The target was a DsbA family protein.

Target sequence: MSDLPSVRTPVLDVWCELQCPDCATALDDVRALRARYGDRLEVRLRHFPVEKHKHAFAAAQAAEEAVEQGRGWDYIEAVLGRVAELDRKGEPFLVEVAAELGLDAEEFDTALIDGRHILIVDADQAEGKAIGVTGTPTYVIGGEHLDGGKSQEGLRARIEEIADRLLAGAE

Starting minibinder sequence: QSVEEEFREAGEPPSASRDIHFLLVAYYPRASAEERRRYRALVDELAPDDPYIQRVADRFLGRAAQ

Folding the sequences together gives this model.
């Protein structure tokens, strides 16, 4: 019998990638949701590099290295705030941002080349495709998919409704 | 399907950088010295002007001898 009552912390998955400007809005919502719920809502960034964006796959690997170095959210925000520079400069820009944030830029550069994060990014992308994610940002909570790329109006409020329902059921 | 066919498919836009990087990571552990030279020639043909993939190829296959 594996059918236990739901006592787990609700999870919000945010499917995004760093060449998508709309994902910067997702980070604003994530920040607000984390402030409201604290540890009662687990917010996870899930990698979904869009294939037409040449640098999105490398940028996802960069985000994982920034997480490993303890500044994941700061790094993601910095890159998403400067998407035009990523578009123009490519992978050297990813290392430049790491240096600006005081990360170990030499290790960061190595991580972009040696493939240490490639399987994590690939597994996220494959899972996203398997559950029907087609674009970024996409929020998934309580089994519901919320497509932030089509409309962001009222999205945070809907996420809050679902989170509150899940928390009420867990009590 | 041959490894050469996989590299040629991987070199097609728009995802060439991603796909070539993935193949290099996948094939490096099993490649003989002769196979690494062959893969290097393929990457140089398919992505000659991609500095990121050239750095990846240098790491896994060695720098171009010429």

All structures and binding changes described here were computed predictions for each variant, not measurements.

## Candidate 1: p.Tyr52Arg

The replacement p.Tyr52Arg weakened predicted binding to the target. On binder helix 4, Tyr52 had rested against the target's Ala58, Glu91, Leu112 and Ile113 and hydrogen-bonded to the Leu112 backbone. The variant could not be placed reliably, but a flexible, charged chain was probably a poor substitute for a ring on this largely nonpolar patch. The parent sequence was kept.

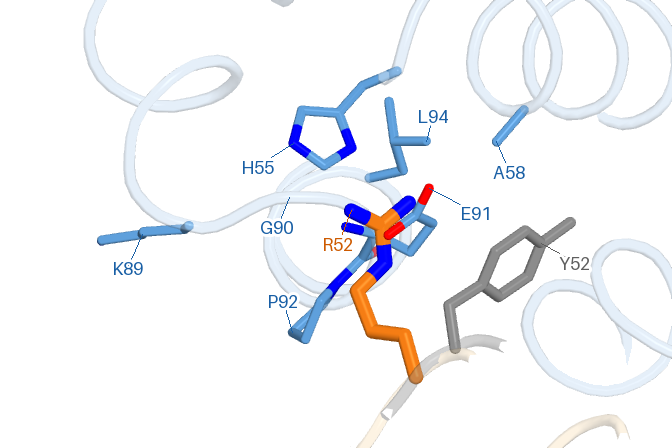
Close-up of p.Tyr52Arg laid onto the parent's pose, with the old side chain gray, the new one orange and target residues, including Ala58 and Glu91, blue. Dashes in these pictures mark polar contacts in a single prediction; the description keeps to bonds found in a majority of the models.

## Candidate 2: p.His21Asn

For p.His21Asn, the verdict was a predicted loss. His21, on binder helix 2, had hydrogen-bonded to the backbone of target Ile113 while lying against Ile113 and Ile118. Asparagine can also form hydrogen bonds, but may have lacked the reach and flat surface to fill both roles. No dependable pose emerged to check that reading.

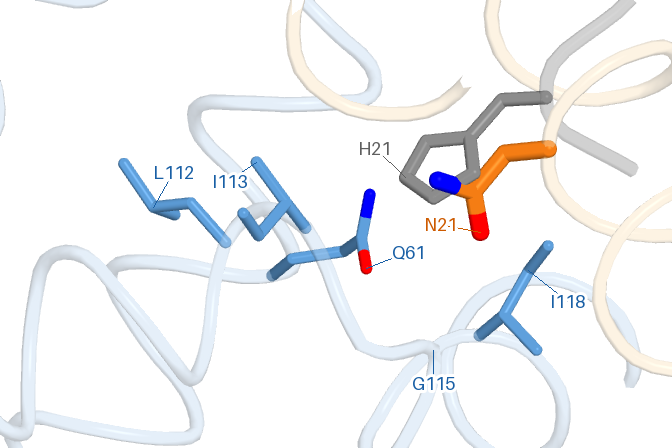
The p.His21Asn site with target Gln61, Leu112, Ile113, Gly115 and Ile118.

## Candidate 3: p.Arg18Val

Next came p.Arg18Val. Relative to the parent sequence, computed affinity was lowered. From binder helix 2, Arg18 had leaned on target Phe57, formed a salt bridge with Asp122 and hydrogen-bonded to Gln125. The variant's placement was uncertain, though a short, nonpolar valine could hardly have supplied those polar interactions.

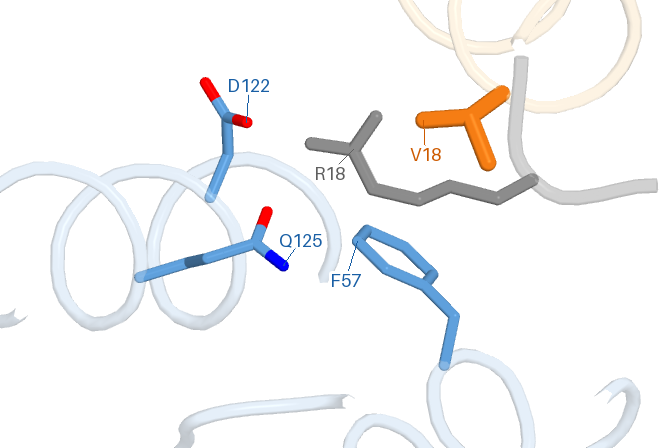
The p.Arg18Val site with target Phe57, Asp122 and Gln125.

## Candidate 4: p.Tyr52Ser, p.Arg55Met and p.Arg59Tyr

Together, p.Tyr52Ser, p.Arg55Met and p.Arg59Tyr in binder helix 4 disfavored modelled binding. Each original residue had touched target Ile113, and binder Arg55 had also paired with target Asp109. Removing the ring at 52 and the charge at 55 were both plausible costs, but the complex was poorly defined and no single replacement could be blamed.

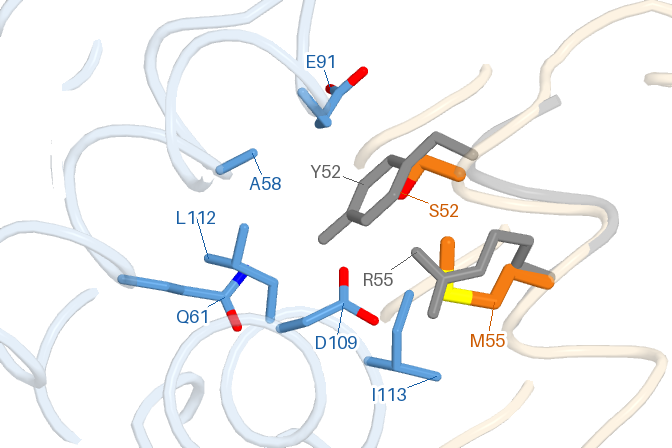
The p.Tyr52Ser and p.Arg55Met sites overlaid on the parent's pose, near target Glu91, Asp109, Leu112 and Ile113.

## Candidate 5: p.Arg18His

When p.Arg18His was introduced, predicted binding improved greatly. Histidine kept the contact with target Phe57, exchanged the Asp122 salt bridge for a hydrogen bond, let go of Gln125 and added packing against Ile118. Elsewhere, binder Phe22 reached target Leu119, and binder Asp50 formed a salt bridge with target Lys54. A compact polar ring apparently suited this mixed nonpolar and acidic site better than a long cation. This became the parent sequence.

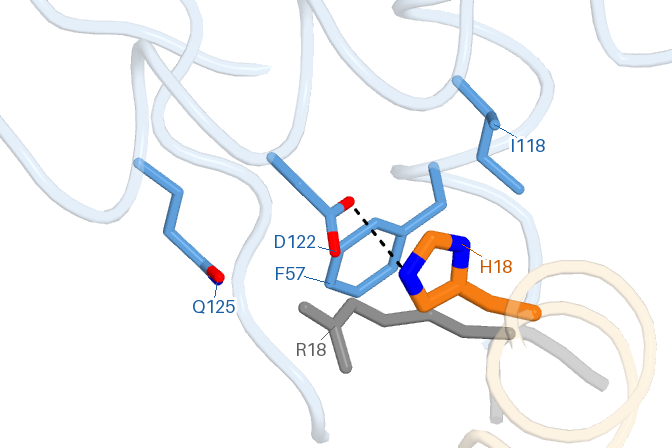
The p.Arg18His site among target Phe57, Ile118, Asp122 and Gln125.

## Candidate 6: p.Arg59His

The p.Arg59His form was predicted to grip the target more tightly. On binder helix 4, arginine had touched only target Ile113, whereas histidine lay against Asp114 as well. Binder Pro14 also picked up target Glu51. With no salt bridge to sacrifice here, the ring may simply have fitted the surface more closely. The replacement was carried forward.

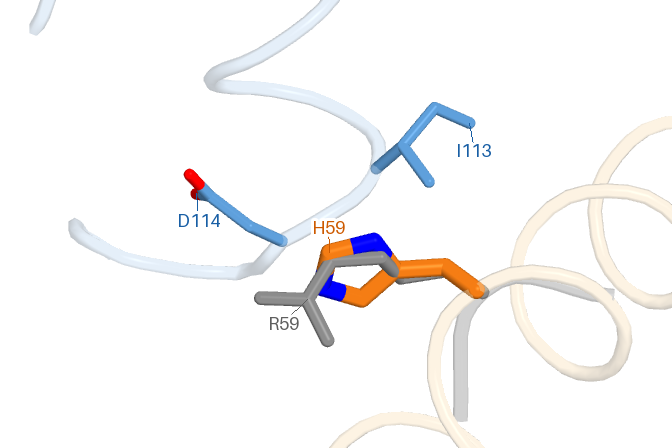
The p.Arg59His site beside target Ile113 and Asp114.

## Candidate 7: p.Arg55Asn

The replacement p.Arg55Asn sharply weakened computed binding. Binder Arg55 had combined a salt bridge to target Asp109 with packing against Ile113. Asparagine, neutral and much shorter, was unlikely to reproduce either, although the variant gave no trustworthy pose to inspect.

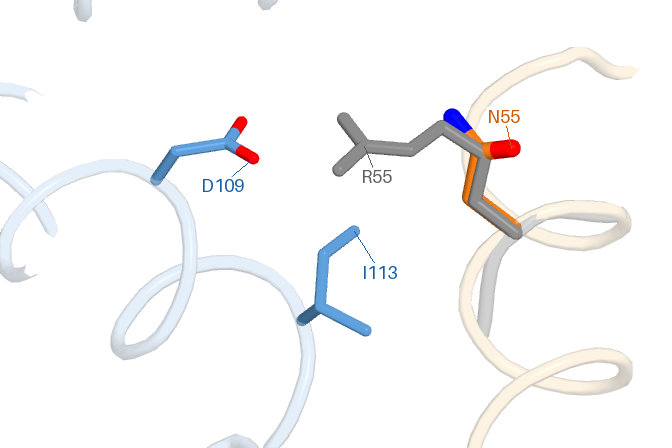
The p.Arg55Asn variant laid onto the parent's pose, beside target Asp109 and Ile113.

## Candidate 8: p.Ser15Asn, p.Tyr28Gly and p.Tyr52Phe

For p.Ser15Asn, p.Tyr28Gly and p.Tyr52Phe together, the verdict was a predicted gain, and all three entered the parent sequence. In a binder loop, Asn15 touched target Glu51 as serine had, while position 28 on helix 2 made no lasting target contact in either form.

Lacking the hydroxyl, binder Phe52 stayed against target Glu91, Leu112 and Ile113 but lost Ala58 and the hydrogen bond to the Leu112 backbone. Binder His21 now bonded to that backbone instead. Binder Pro14 left target Lys52, and binder Phe22 left target Leu119 and Asp122. The exchange of hydrogen-bond partners may have helped, but the replacements were not tested separately.

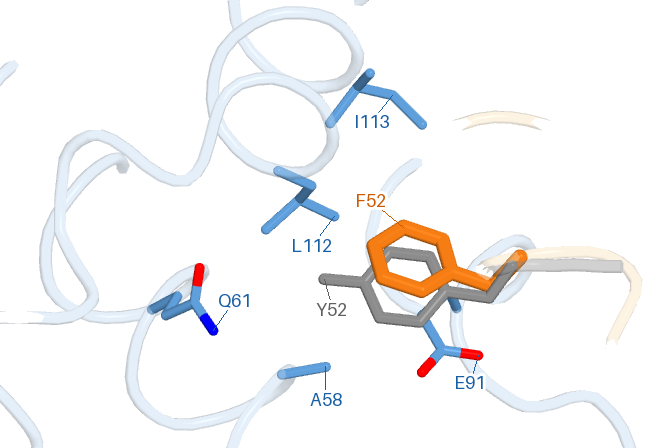
The p.Tyr52Phe site with target Ala58, Gln61, Glu91, Leu112 and Ile113.

## Candidate 9: p.Phe52Ile

With p.Phe52Ile, expected affinity fell far below that of the parent sequence. Isoleucine still touched target Glu91 and Ile113 but no longer Leu112. Binder His21 also lost its bond to the target Leu112 backbone, while gaining packing on Ile113. Hydrophobicity alone seemed insufficient without the ring's reach and shape.

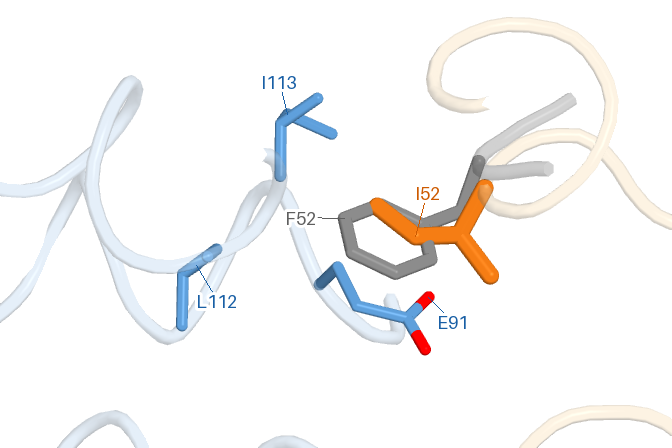
The p.Phe52Ile site with target Glu91, Leu112 and Ile113.

## Candidate 10: p.Phe60Arg

On binder helix 4, p.Phe60Arg strongly disfavored predicted binding. Phenylalanine had lain against target Asp114. Arginine made a salt bridge with it instead, and binder His59 lost its own contact with that aspartate. An exposed ion pair competes with water, and this one probably did not repay the lost packing.

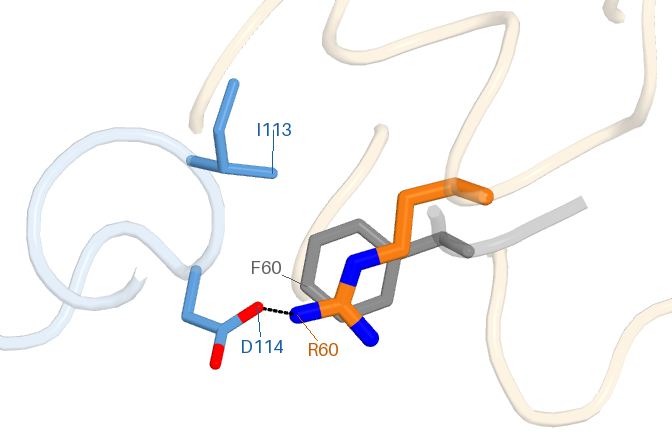
The p.Phe60Arg site next to target Ile113 and Asp114.

## Candidate 11: p.Phe22Tyr

When p.Phe22Tyr was introduced, modelled binding stayed about the same. Either ring on binder helix 2 rested against target Ile118, and the added hydroxyl found no hydrogen-bond partner on the target. It appeared to be merely tolerated, and the parent sequence kept phenylalanine.

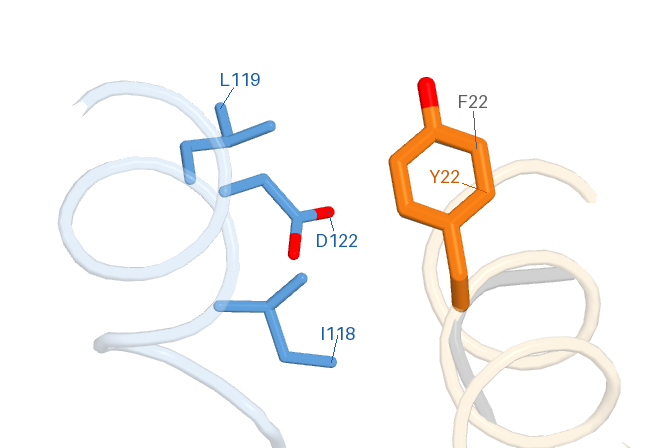
The p.Phe22Tyr site with target Ile118, Leu119 and Asp122.

## Candidate 12: p.Val25Arg, p.Val56Leu and p.Phe60Lys

The form carrying p.Val25Arg, p.Val56Leu and p.Phe60Lys was predicted to hold the target far less tightly. Val25 on binder helix 2 had only grazed target Asp114, Gly115 and Ile118. On helix 4, Val56 had met target Ile113, and Phe60 target Asp114. Losing the ring at 60 may have hurt again, as may the extra bulk at 25 and 56, but no convincing complex emerged and the effects could not be separated.

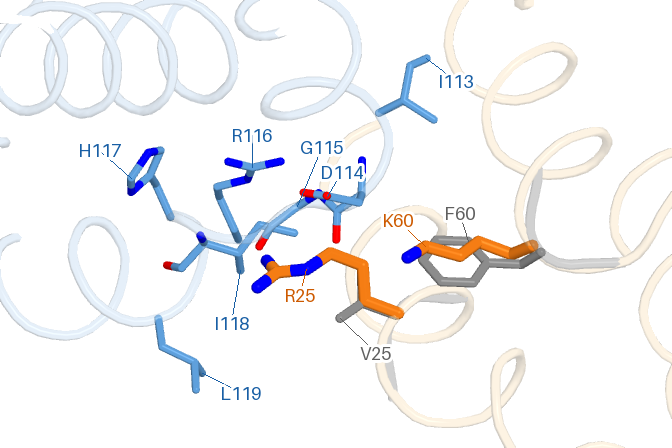
The p.Val25Arg and p.Phe60Lys sites overlaid on the parent's pose, near target Ile113, Asp114, Gly115 and Ile118.

## Candidate 13: p.His18Leu

The replacement p.His18Leu greatly weakened predicted binding. Leucine retained target Phe57 but lost Ile118 and the hydrogen bond to Asp122. Binder His21 lost its bond to target Leu112, although binder Phe22 regained target Leu119. Taken with the earlier valine, this suggested that position 18 needed a polar group as well as a packing surface.

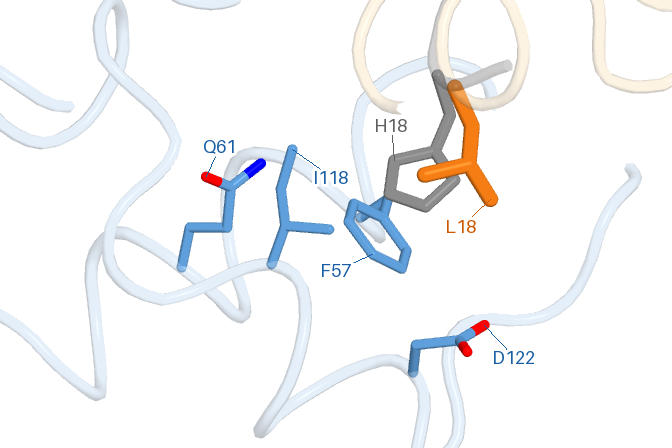
The p.His18Leu site among target Phe57, Gln61, Ile118 and Asp122.

## Candidate 14: p.Phe52Val

The verdict on p.Phe52Val was a large computed loss. Valine touched only target Glu91, giving up Leu112 and Ile113. As with isoleucine, binder His21 traded its bond to target Leu112 for packing on Ile113. The small branched side chain presumably could not span the patch that the ring had covered.

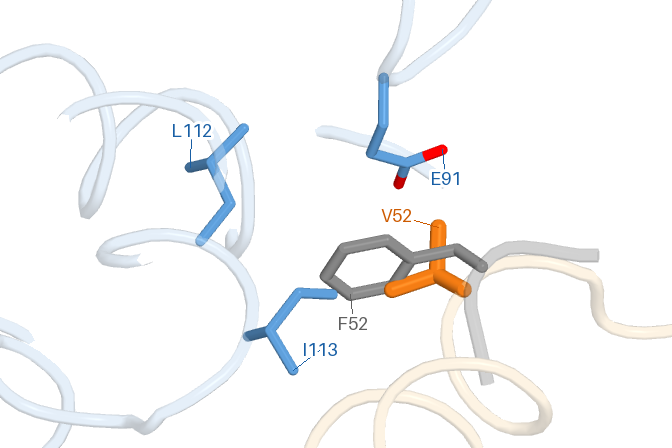
The p.Phe52Val site beside target Glu91, Leu112 and Ile113.

## Candidate 15: p.Arg55Met

Then came p.Arg55Met. Compared with the parent sequence, predicted affinity was much lower. Methionine offers a long chain that might still lie along target Ile113, but no charge for Asp109. That pointed to the salt bridge as important, although the variant's pose was too uncertain to confirm it.

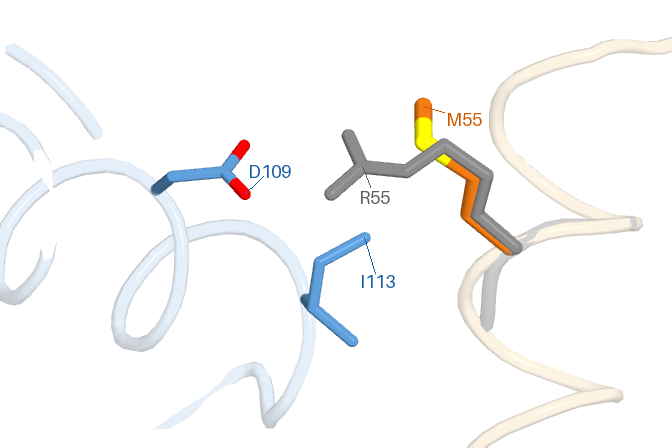
The p.Arg55Met variant laid onto the parent's pose, with target Asp109 and Ile113.

## Candidate 16: p.Arg55His

At the same binder position, p.Arg55His disfavored modelled binding. Histidine held on to target Ile113 but lost the Asp109 salt bridge, and binder His59 slipped off target Asp114. The retained packing may explain why the penalty was milder than with asparagine or methionine.

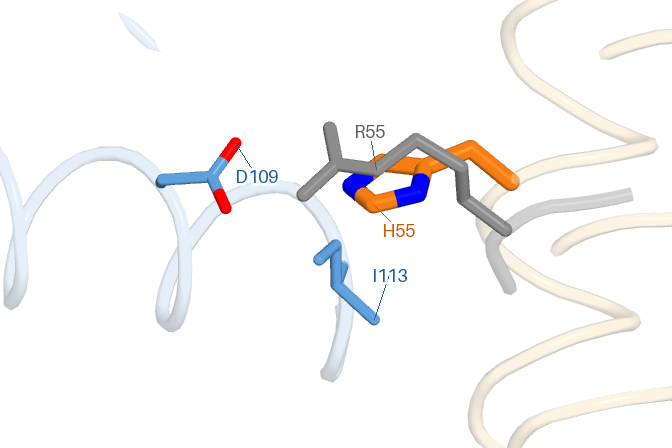
The p.Arg55His site next to target Asp109 and Ile113.

## Candidate 17: p.Phe52Asn

Once p.Phe52Asn was introduced, expected binding weakened severely. Asparagine kept target Glu91 but reached neither Leu112 nor Ile113, and binder His21 again swapped its bond to target Leu112 for packing on Ile113. Polar and aliphatic substitutes had now fared similarly, which implicated the missing ring.

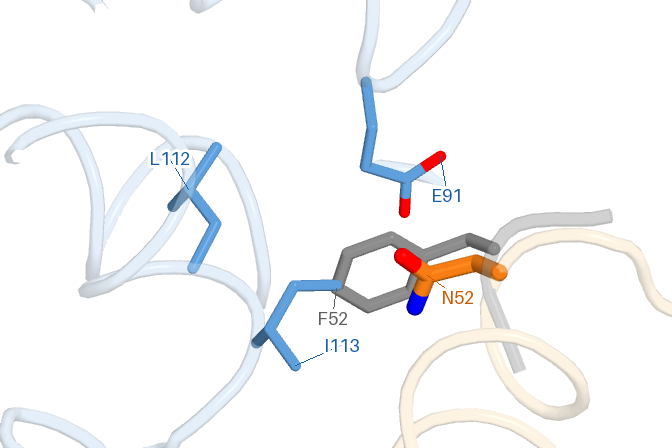
The p.Phe52Asn site with target Glu91, Leu112 and Ile113.

## Candidate 18: p.Pro13Ser

The p.Pro13Ser form was computed to grip the target more tightly and became the parent sequence. Neither residue at this binder loop position made a persistent target contact. Nearby, however, binder Asn15 gained hydrogen bonds to the backbone of target Glu51 and His53, and the salt bridge from binder Asp50 to target Lys54, which had lapsed, returned. Removing proline's backbone constraint may have let the loop settle against the target.

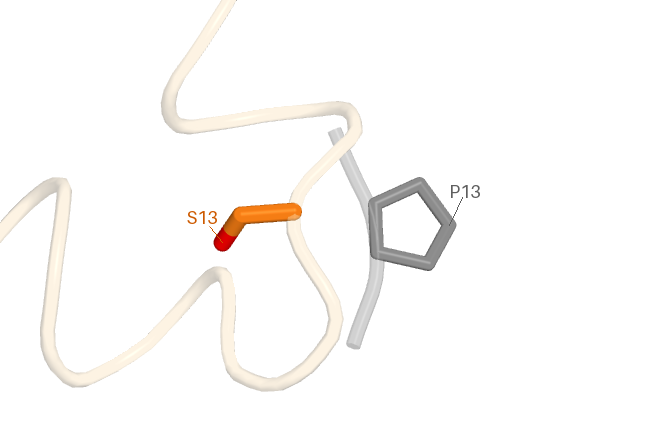
The p.Pro13Ser site, with no target residue close enough to be drawn.

## Candidate 19: p.Val56Trp

The replacement p.Val56Trp weakened predicted binding and was not kept. Tryptophan preserved valine's contact with target Ile113 and added packing and a hydrogen bond with Glu91, while binder Phe22 reached target Leu119. However, binder Phe52 moved from target Leu112 and Ile113 to Lys54 and His55, and binder His21 lost its bond to target Leu112. The bulky indole seemed to displace interactions worth more than those it added.

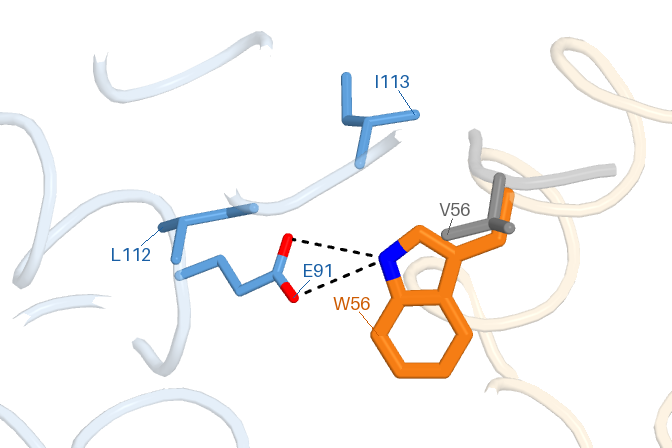
The p.Val56Trp site with target Glu91, Leu112 and Ile113.

## The resulting design

Candidate 18 was the best overall, with a confidently modelled interface and far better predicted binding than the start. It carried p.Pro13Ser, p.Ser15Asn, p.Arg18His, p.Tyr28Gly, p.Tyr52Phe and p.Arg59His.

Final sequence: QSVEEEFREAGESPNASHDIHFLLVAYGPRASAEERRRYRALVDELAPDDPFIQRVADHFLGRAAQ

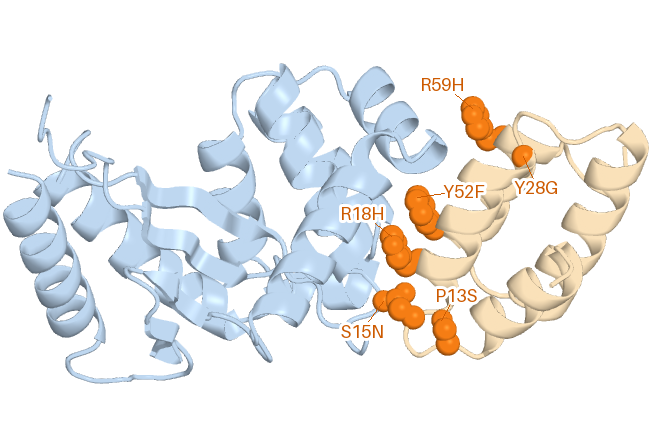
The whole final complex, with the target pale blue, the binder pale orange and side chains that differ from the start as orange spheres.

## What this target wants from a binder

The predictions favored a binder that covered the target's nonpolar Leu112, Ile113 and Ile118 and met the surrounding acids selectively. On binder helix 4, that meant an aromatic ring at 52, arginine at 55 for target Asp109, a compact valine at 56, histidine at 59, and phenylalanine at 60 against target Asp114.

On binder helix 2, they favored histidine at 18, which combined packing with a hydrogen bond to target Asp122, and histidine at 21 for the target backbone at Leu112 and Ile113. Phenylalanine and tyrosine served about equally at 22. In the binder loop, serine was preferred to proline at 13, with Asn15 bonding to the target backbone.

The predictions disfavored nonaromatic residues at binder position 52, aliphatic ones at 18, asparagine at 21, the loss of arginine at 55 and tryptophan's bulk at 56. They also warned against trading established packing for a new polar contact, since even a salt bridge from position 60 came with much weaker predicted binding.